Side-chain changes in a minibinder against a HEAT repeat protein

Target, a HEAT repeat domain-containing protein (possibly one domain of it): MSCATSEAALVALDQIDRDHYADRLEAVLSDDHHAARRNALISLFKLRGEDVLDDAIGLAADPSDRVRKWAAHVLGGIDDDRARTTLEGLAMSDDSDIVALTARHARSVDPDRFRRRFAGALEEGDTLLPGEDLLNRQPTL

Starting minibinder, 92 residues: DEPFSLASDIIFFLLMKFDNLDPKDADLMDKVVVRLMKFLFKADSVSEVIKKAEKELKEAKNKNVKERIKEIIAELKKLVAKGFNKIPPSNR

Predicted starting complex, target first:
Amino acid sequence: MSCATSEAALVALDQIDRDHYADRLEAVLSDDHHAARRNALISLFKLRGEDVLDDAIGLAADPSDRVRKWAAHVLGGIDDDRARTTLEGLAMSDDSDIVALTARHARSVDPDRFRRRFAGALEEGDTLLPGEDLLNRQPTL
Amino acid sequence: DEPFSLASDIIFFLLMKFDNLDPKDADLMDKVVVRLMKFLFKADSVSEVIKKAEKELKEAKNKNVKERIKEIIAELKKLVAKGFNKIPPSNR
Repeated sequence: MSCATSEAALVALDQIDRDHYADRLEAVLSDDHHAARRNALISLFKLRGEDVLDDAIGLAADPSDRVRKWAAHVLGGIDDDRARTTLEGLAMSDDSDIVALTARHARSVDPDRFRRRFAGALEEGDTLLPGEDLLNRQPTL
Repeated sequence: DEPFSLASDIIFFLLMKFDNLDPKDADLMDKVVVRLMKFLFKADSVSEVIKKAEKELKEAKNKNVKERIKEIIAELKKLVAKGFNKIPPSNR
């Protein structure tokens, strides 16, 4: 089958192989580029929900504030004591104002309502979140 | 756990929608977002936040940041048009 023919064929292959993509996204969490790590975390959260807890906690210590901000978002959607403790650390101690404010906000809202905000954005269209073009591997930053 | 407030919806919007910029533009936009969020904690109305965002627009030099600030203003104006102007105090 020629993979050069259409977007529909690429989308179908992606949908068939979503578990394989999840494994590849896990490897991308260690990529040298912060945008790849960020987008991989967002996409894993879409695919696995609260099962990304350990990955999100690890990325909350990421050297990039872009990645830590999105780790805080993801942690805000996970109803878990370790998620809450990690968010508290980011809110109190992170050097980046955007990370600290993101974590403070995430601590202030119910995780189930926060996660439904994510789901609502996904249902409005498959292109609403920064990670929706991960499959195209665009340099976004 | 606290219910979503109007202020919380605006914060969520600000944090989620503008993260696809070049690194230099993203830094500038983050500073705008932080200033708007800090002002939002003190504001009594969405109209006041719109005025703050309009000041940010005038002072911004970066074309892409200016475009994003225009998007913020447009969305806040939709809230006001729907009758969501008064900002009650946030949950503590």

The site lay mostly on the target's helices. Trp70, His73, Ile98, Leu101, His105 and Phe114 offered packing surfaces, with Arg38, Arg66 and Lys69 on one side and Arg113 and Arg117 on the other. The binder met this face with its first two helices and the loop between them.

Every structure and binding outcome here was predicted by computation, and none was measured. Each step was made on, and compared with, the best design up to that point, called the parent.

Step 1. With Phe4Trp, the binder was predicted to bind more strongly. Phe4, in its first helix, had packed on the target's Val109, Arg113, Phe114 and Arg117, yet Trp4 made no lasting contact. The binder shifted, giving up some contacts with His105 and Phe114, while its Asp9 gained a hydrogen bond to His105 and a salt bridge to Arg113. The benefit therefore seemed indirect. This design became the parent.

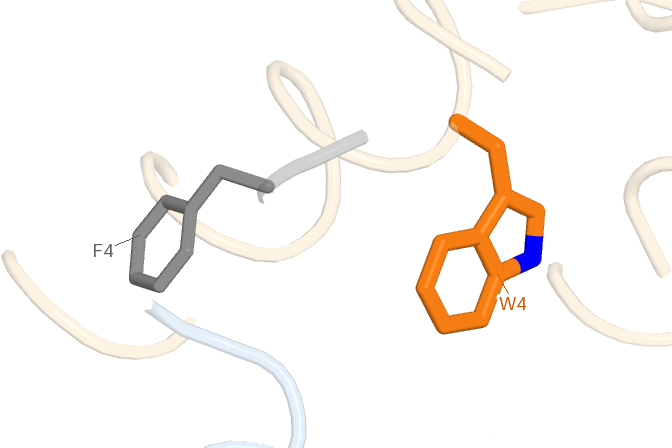
Phe4Trp, with the old binder laid onto the new pose and no target residue near enough to draw; close-ups show old side chains gray, new ones orange and target residues blue. Only one of the repeated predictions is pictured each time, with dashes for its possible hydrogen bonds; the text follows the consensus of the predictions, so the two can differ.

Step 2. Carrying Phe12Tyr and Lys38Tyr, the binder was greatly impaired in predicted binding and could not be placed reliably. Its Phe12 had packed on the target's Leu101, Thr102 and His105, and its Lys38, in the second helix, had paired with Asp97. A poorly accommodated hydroxyl or the lost charge could have been responsible.

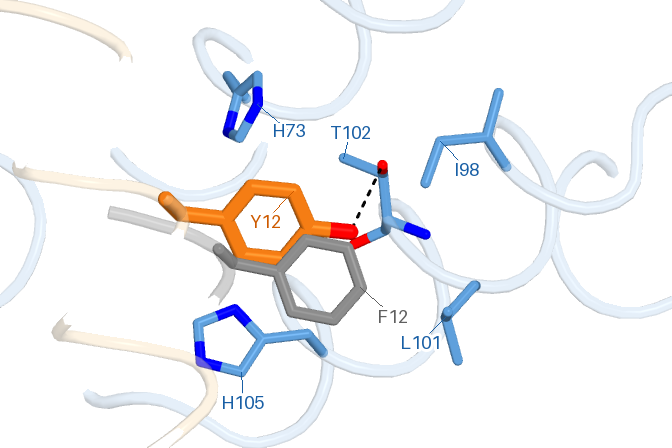
Phe12Tyr with the target's His73, Ile98, Leu101, Thr102 and His105.

Step 3. Asp19Glu was predicted to be detrimental. From the loop after the binder's first helix, Asp19 had made salt bridges to the target's Arg38 and Lys69 and a hydrogen bond to Trp70. Glu19 only packed on Trp70, and the binder shifted, losing the Asp9 contacts gained in step 1. In this pose the longer side chain apparently put its carboxylate out of register.

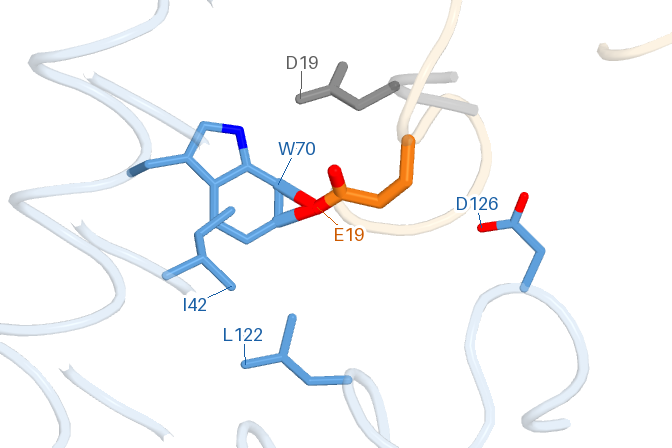
Asp19Glu, with the old binder laid onto the new pose, and the target's Ile42, Trp70, Leu122 and Asp126.

Step 4. With Asp9Tyr and Lys38Asn, the binder was expected to bind far less strongly, and no dependable pose emerged. Its Asp9 had engaged the target's His105, Arg113 and Arg117, and its Lys38 had paired with Asp97. Both changes removed a charge used in salt bridging, so neither could be singled out.

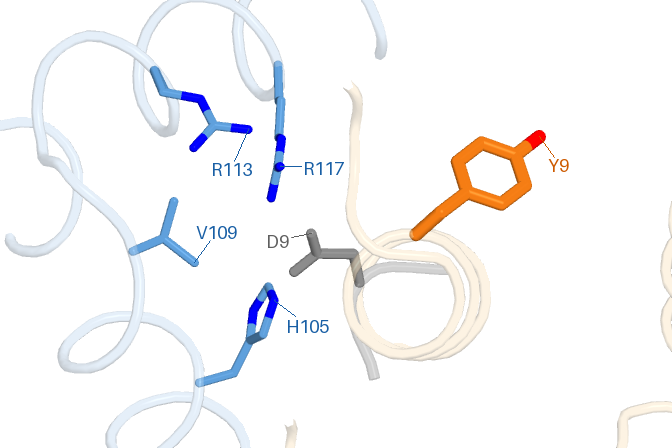
Asp9Tyr with the target's His105, Val109, Arg113 and Arg117.

Step 5. Carrying Val33Ala, the binder fell far below the parent in modelled binding. Val33, in its second helix, had rested on the target's Ile98. Alanine lost that contact and the pose moved, suggesting that this small hydrophobic contact helped seat the helix.

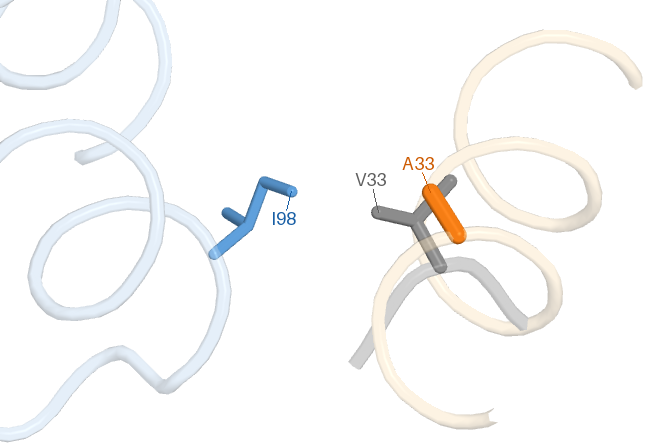
Val33Ala with the target's Ile98.

Step 6. Phe12Glu was predicted to be roughly neutral. The binder's ring had packed on Leu101, Thr102 and His105; in a shifted pose, the glutamate hydrogen-bonded to His105, touched Phe114 and formed salt bridges to Arg113 and Arg117. The new polar contacts seemed to balance the lost packing, and the parent stayed.

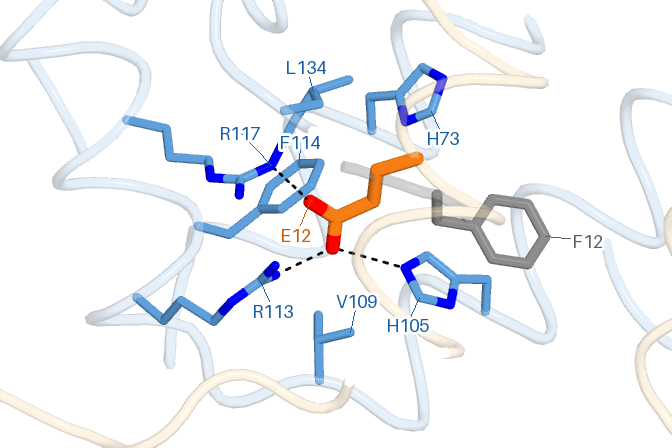
Phe12Glu with the target's His73, His105, Val109, Arg113, Phe114, Arg117 and Leu134.

Step 7. With Ser8Leu and Met16Trp, both in the first helix, the binder was predicted to bind much more weakly and had no trustworthy pose. Ser8 had only grazed the target's His105, while Met16 lay against Trp70, His73, Phe114 and Phe118. A rigid indole might not fit where flexible methionine had, though the bulkier Leu8 could also have interfered.

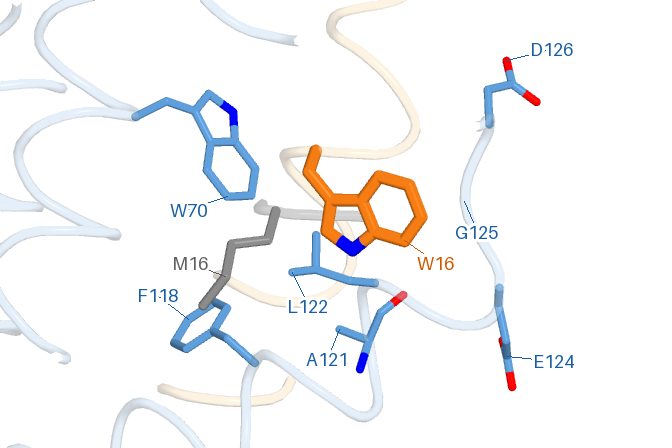
Met16Trp with the target's Trp70, Phe118, Ala121, Leu122, Glu124, Gly125 and Asp126.

Step 8. Carrying Phe13His, the binder was essentially unchanged in predicted binding. Both rings packed from the first helix onto the target's Arg117 and Ala121, so this position apparently tolerated a smaller, more polar ring. Phe13 was retained.

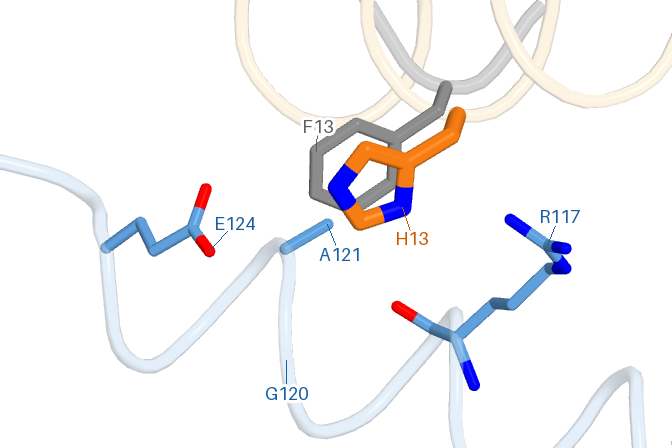
Phe13His with the target's Arg117, Gly120, Ala121 and Glu124.

Step 9. Asp9His was computed to be highly detrimental, leaving the binder's placement uncertain. A mostly neutral imidazole could not reproduce the aspartate's salt bridges to the target's Arg113 and Arg117, which argued for a negative charge here. Losing that charge might also have been enough to explain step 4.

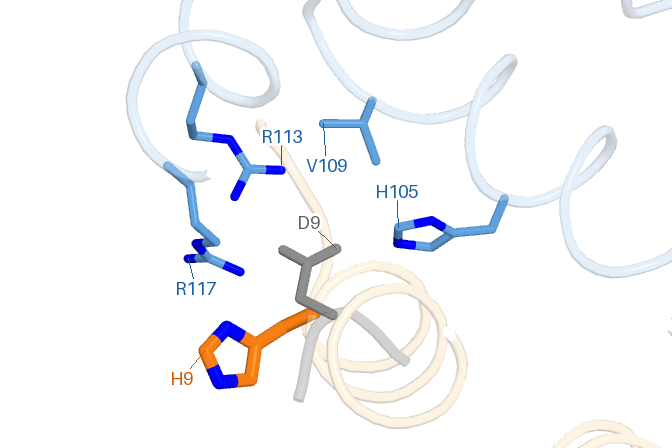
Asp9His, laid onto the parent's pose, with the target's His105, Val109, Arg113 and Arg117.

Step 10. With Asp9Glu, the binder was predicted to bind less strongly. Glu9 kept the salt bridges to the target's Arg113 and Arg117 and packed against both, but lost the hydrogen bond to His105. The penalty was milder than with histidine, suggesting that charge mattered most and length also counted.

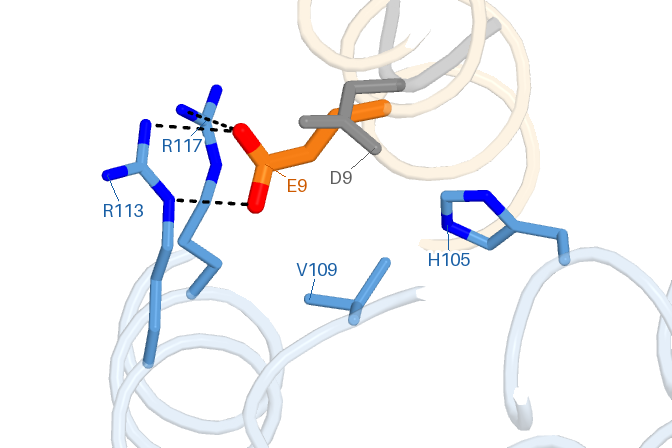
Asp9Glu with the target's His105, Val109, Arg113 and Arg117.

Step 11. Carrying Ser8Thr and Asp19Tyr, the binder was severely impaired in modelled binding, with no convincing pose. Ser8 had hardly met the target, whereas Asp19 had engaged Arg38, Lys69 and Trp70. Removing that acid was the likelier cause, although Thr8 was not tested separately.

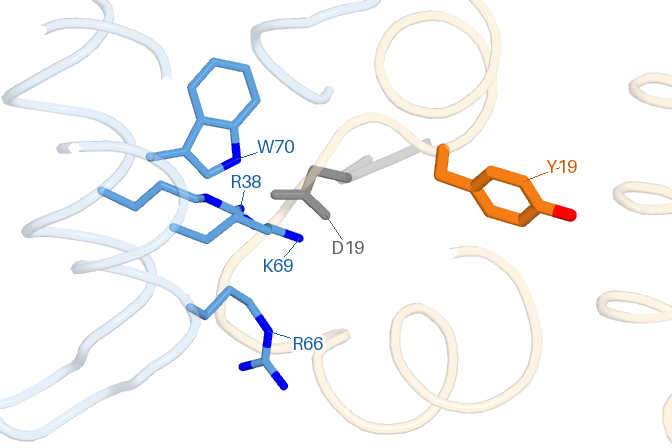
Asp19Tyr, laid onto the parent's pose, with the target's Arg38, Arg66, Lys69 and Trp70.

Step 12. Together, Phe12Glu and Met37Ile were predicted to be beneficial. Glu12 again traded the ring's packing on Leu101 and Thr102 for polar contacts with His105, Arg113 and Arg117. In the binder's second helix, Ile37 packed on the target's Leu101, which Met37 had only brushed. The pose shifted, and Asp9 lost His105 but reached Arg137. Since Phe12Glu alone had been neutral, Ile37 seemed to tip the balance in this pairing, perhaps by covering the leucine that Phe12 had left. Both changes went into the new parent.

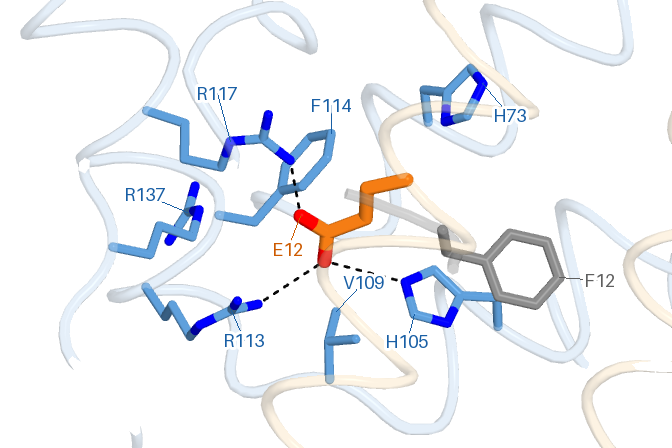
Phe12Glu with the target's His73, His105, Val109, Arg113, Phe114, Arg117 and Arg137.

Step 13. With Phe18Arg and Asn20Gln, the binder was expected to bind far less strongly and could not be positioned with confidence. In its loop, Phe18 had made no steady target contact, and Asn20 had hydrogen-bonded to the target's Arg38. Added positive charge near a basic patch, or a distorted loop, were possible causes that the contacts could not settle.

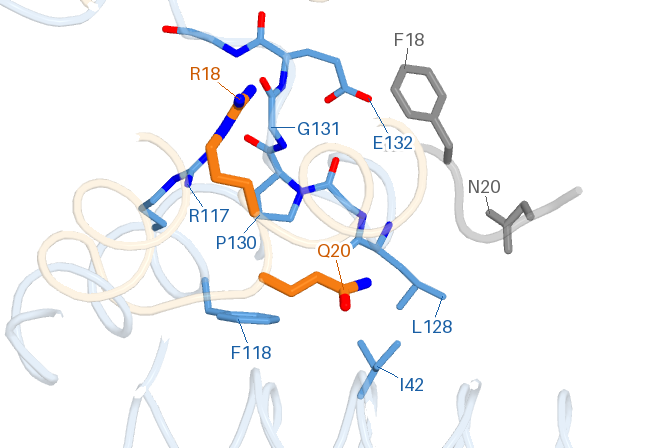
Phe18Arg and Asn20Gln, laid onto the parent's pose, with the target's Ile42, Arg117, Phe118 and Leu128 through Asp133.

Step 14. Carrying Leu15Ala, the binder lost a great deal of predicted binding. Leu15, in its first helix, had packed on the target's His73, Ile98 and Thr102. Alanine kept only the backbone hydrogen bond to Lys69, and the pose shifted, as one would expect on removing a hydrophobic anchor.

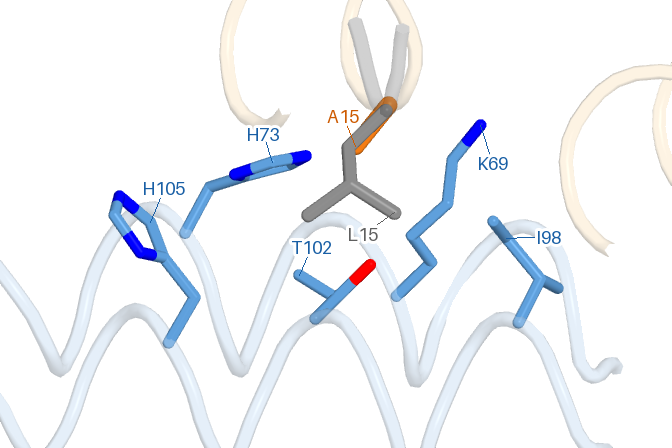
Leu15Ala with the target's Lys69, His73, Ile98, Thr102 and His105.

Step 15. Asp19Glu, applied to this newer parent, was predicted to be about neutral. Glu19 lost the hydrogen bond to the target's Trp70 but kept the salt bridge to Lys69, added one to Arg38 and packed on Leu129. Unlike in step 3, the carboxylate still found partners, so tolerance of its length seemed to depend on the pose. Asp19 stayed.

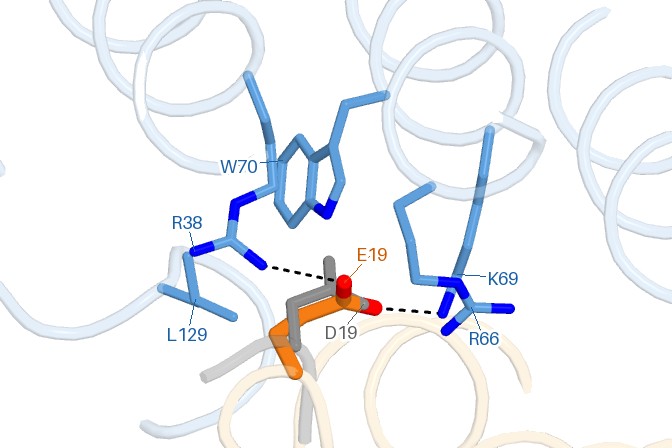
Asp19Glu with the target's Arg38, Arg66, Lys69, Trp70 and Leu129.

Step 16. With Leu15Met, the binder was predicted to bind less strongly. Met15 kept the target's His73 and Thr102 and reached Leu101 and His105, but left Ile98. It cost less than alanine had, suggesting that hydrophobic bulk helped but that leucine's branched shape fitted better.

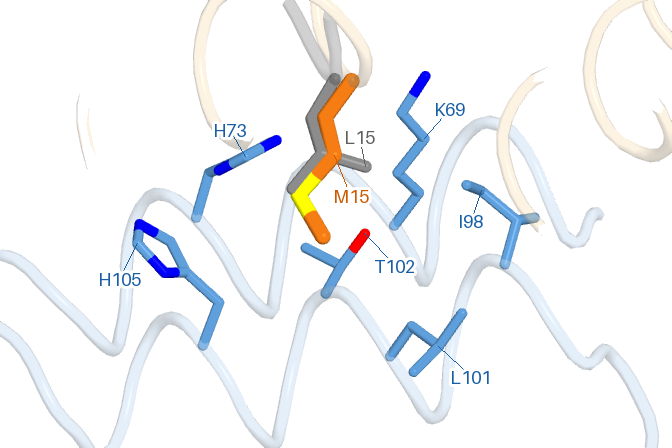
Leu15Met with the target's Lys69, His73, Ile98, Leu101, Thr102 and His105.

Step 17. Carrying Pro88Val, the binder was about level with the parent in computed binding. Neither residue, in the loop near its C-terminus, made a persistent contact with the target. The change was not kept.

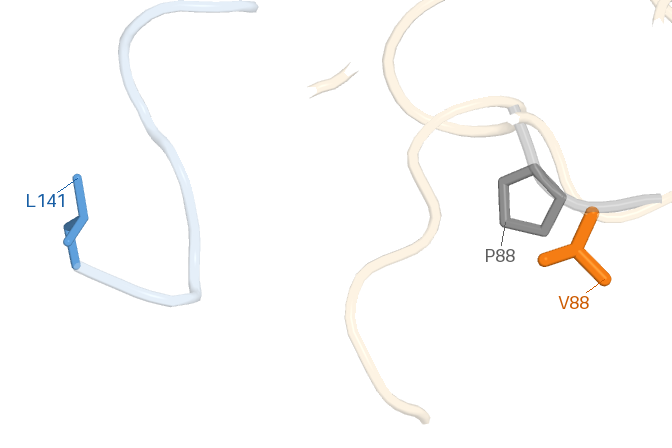
Pro88Val with the target's Leu141.

Step 18. Ala26Gln was predicted to be beneficial. Ala26, in the binder's second helix, had scarcely reached the target's Arg66, and the longer glutamine packed against it. The binder's Asp19 also gained a salt bridge to Arg38 and its Asp1 one to Arg137, while Asn20 lost its hydrogen bond. The gain may thus have been partly indirect. This design became the parent.

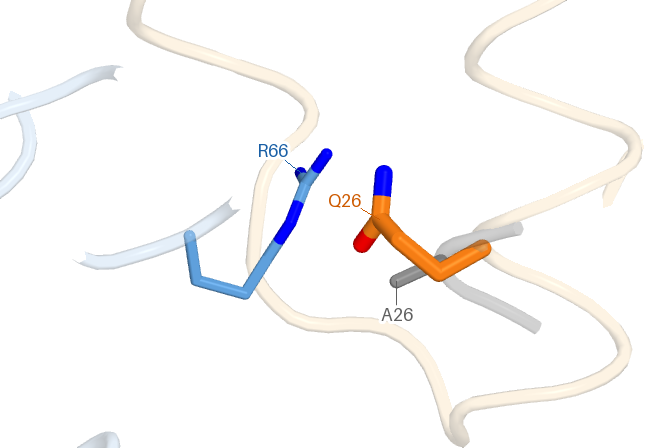
Ala26Gln with the target's Arg66.

Step 19. With Asp19Glu and Asp22Ala, the binder was expected to bind about as strongly as before. Like the aspartate, Glu19 paired with the target's Arg38, Arg66 and Lys69 and hydrogen-bonded to Trp70; it added packing on Leu129 but lost the backbone bond to Arg38. Loop position 22 made no steady target contact in either form. Neither change was kept.

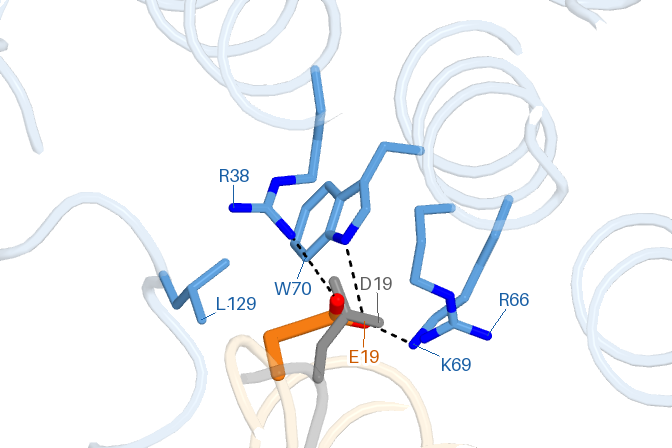
Asp19Glu with the target's Arg38, Arg66, Lys69, Trp70 and Leu129.

The best design was that of step 18, carrying Phe4Trp, Phe12Glu, Ala26Gln and Met37Ile. Its interface was modelled with confidence, and it was predicted to bind far better than the starting design.

Final binder: DEPWSLASDIIEFLLMKFDNLDPKDQDLMDKVVVRLIKFLFKADSVSEVIKKAEKELKEAKNKNVKERIKEIIAELKKLVAKGFNKIPPSNR

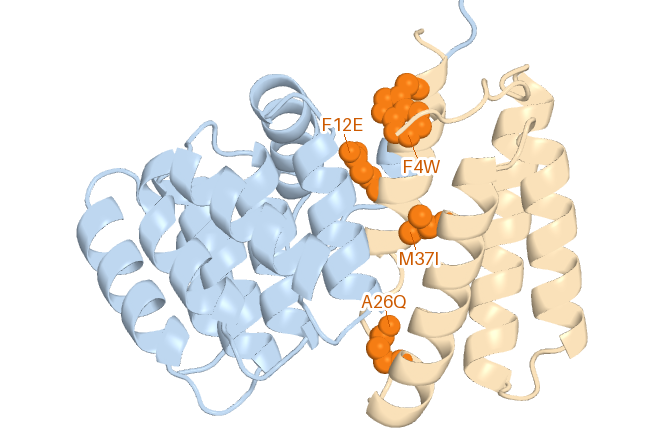
The final complex, with the target pale blue, the binder pale orange and the side chains that differ from the start as orange spheres.

For this target, the predictions favored a hydrophobic center flanked by acids. The center needed the binder's Leu15 against His73, Ile98 and Thr102, and Val33 against Ile98, with Ile37 on Leu101; Met16 lay on Trp70 but was never varied alone. On one flank, Asp9 faced the target's arginines, joined by Glu12 when Ile37 was present. On the other, an acid at binder position 19 met Arg38, Arg66 and Lys69, aspartate being the more dependable, and Gln26 packed on Arg66. Tryptophan was preferred at position 4, apparently for its effect on the pose.

The predictions argued against trimming Leu15 or Val33 to alanine, replacing Leu15 with methionine, and lengthening or neutralizing Asp9. Paired changes that removed the binder's Lys38 or the acid at 19, enlarged Ser8 and Met16, or altered Phe18 and Asn20 also fared badly in the models, though the blame within each pair remained open.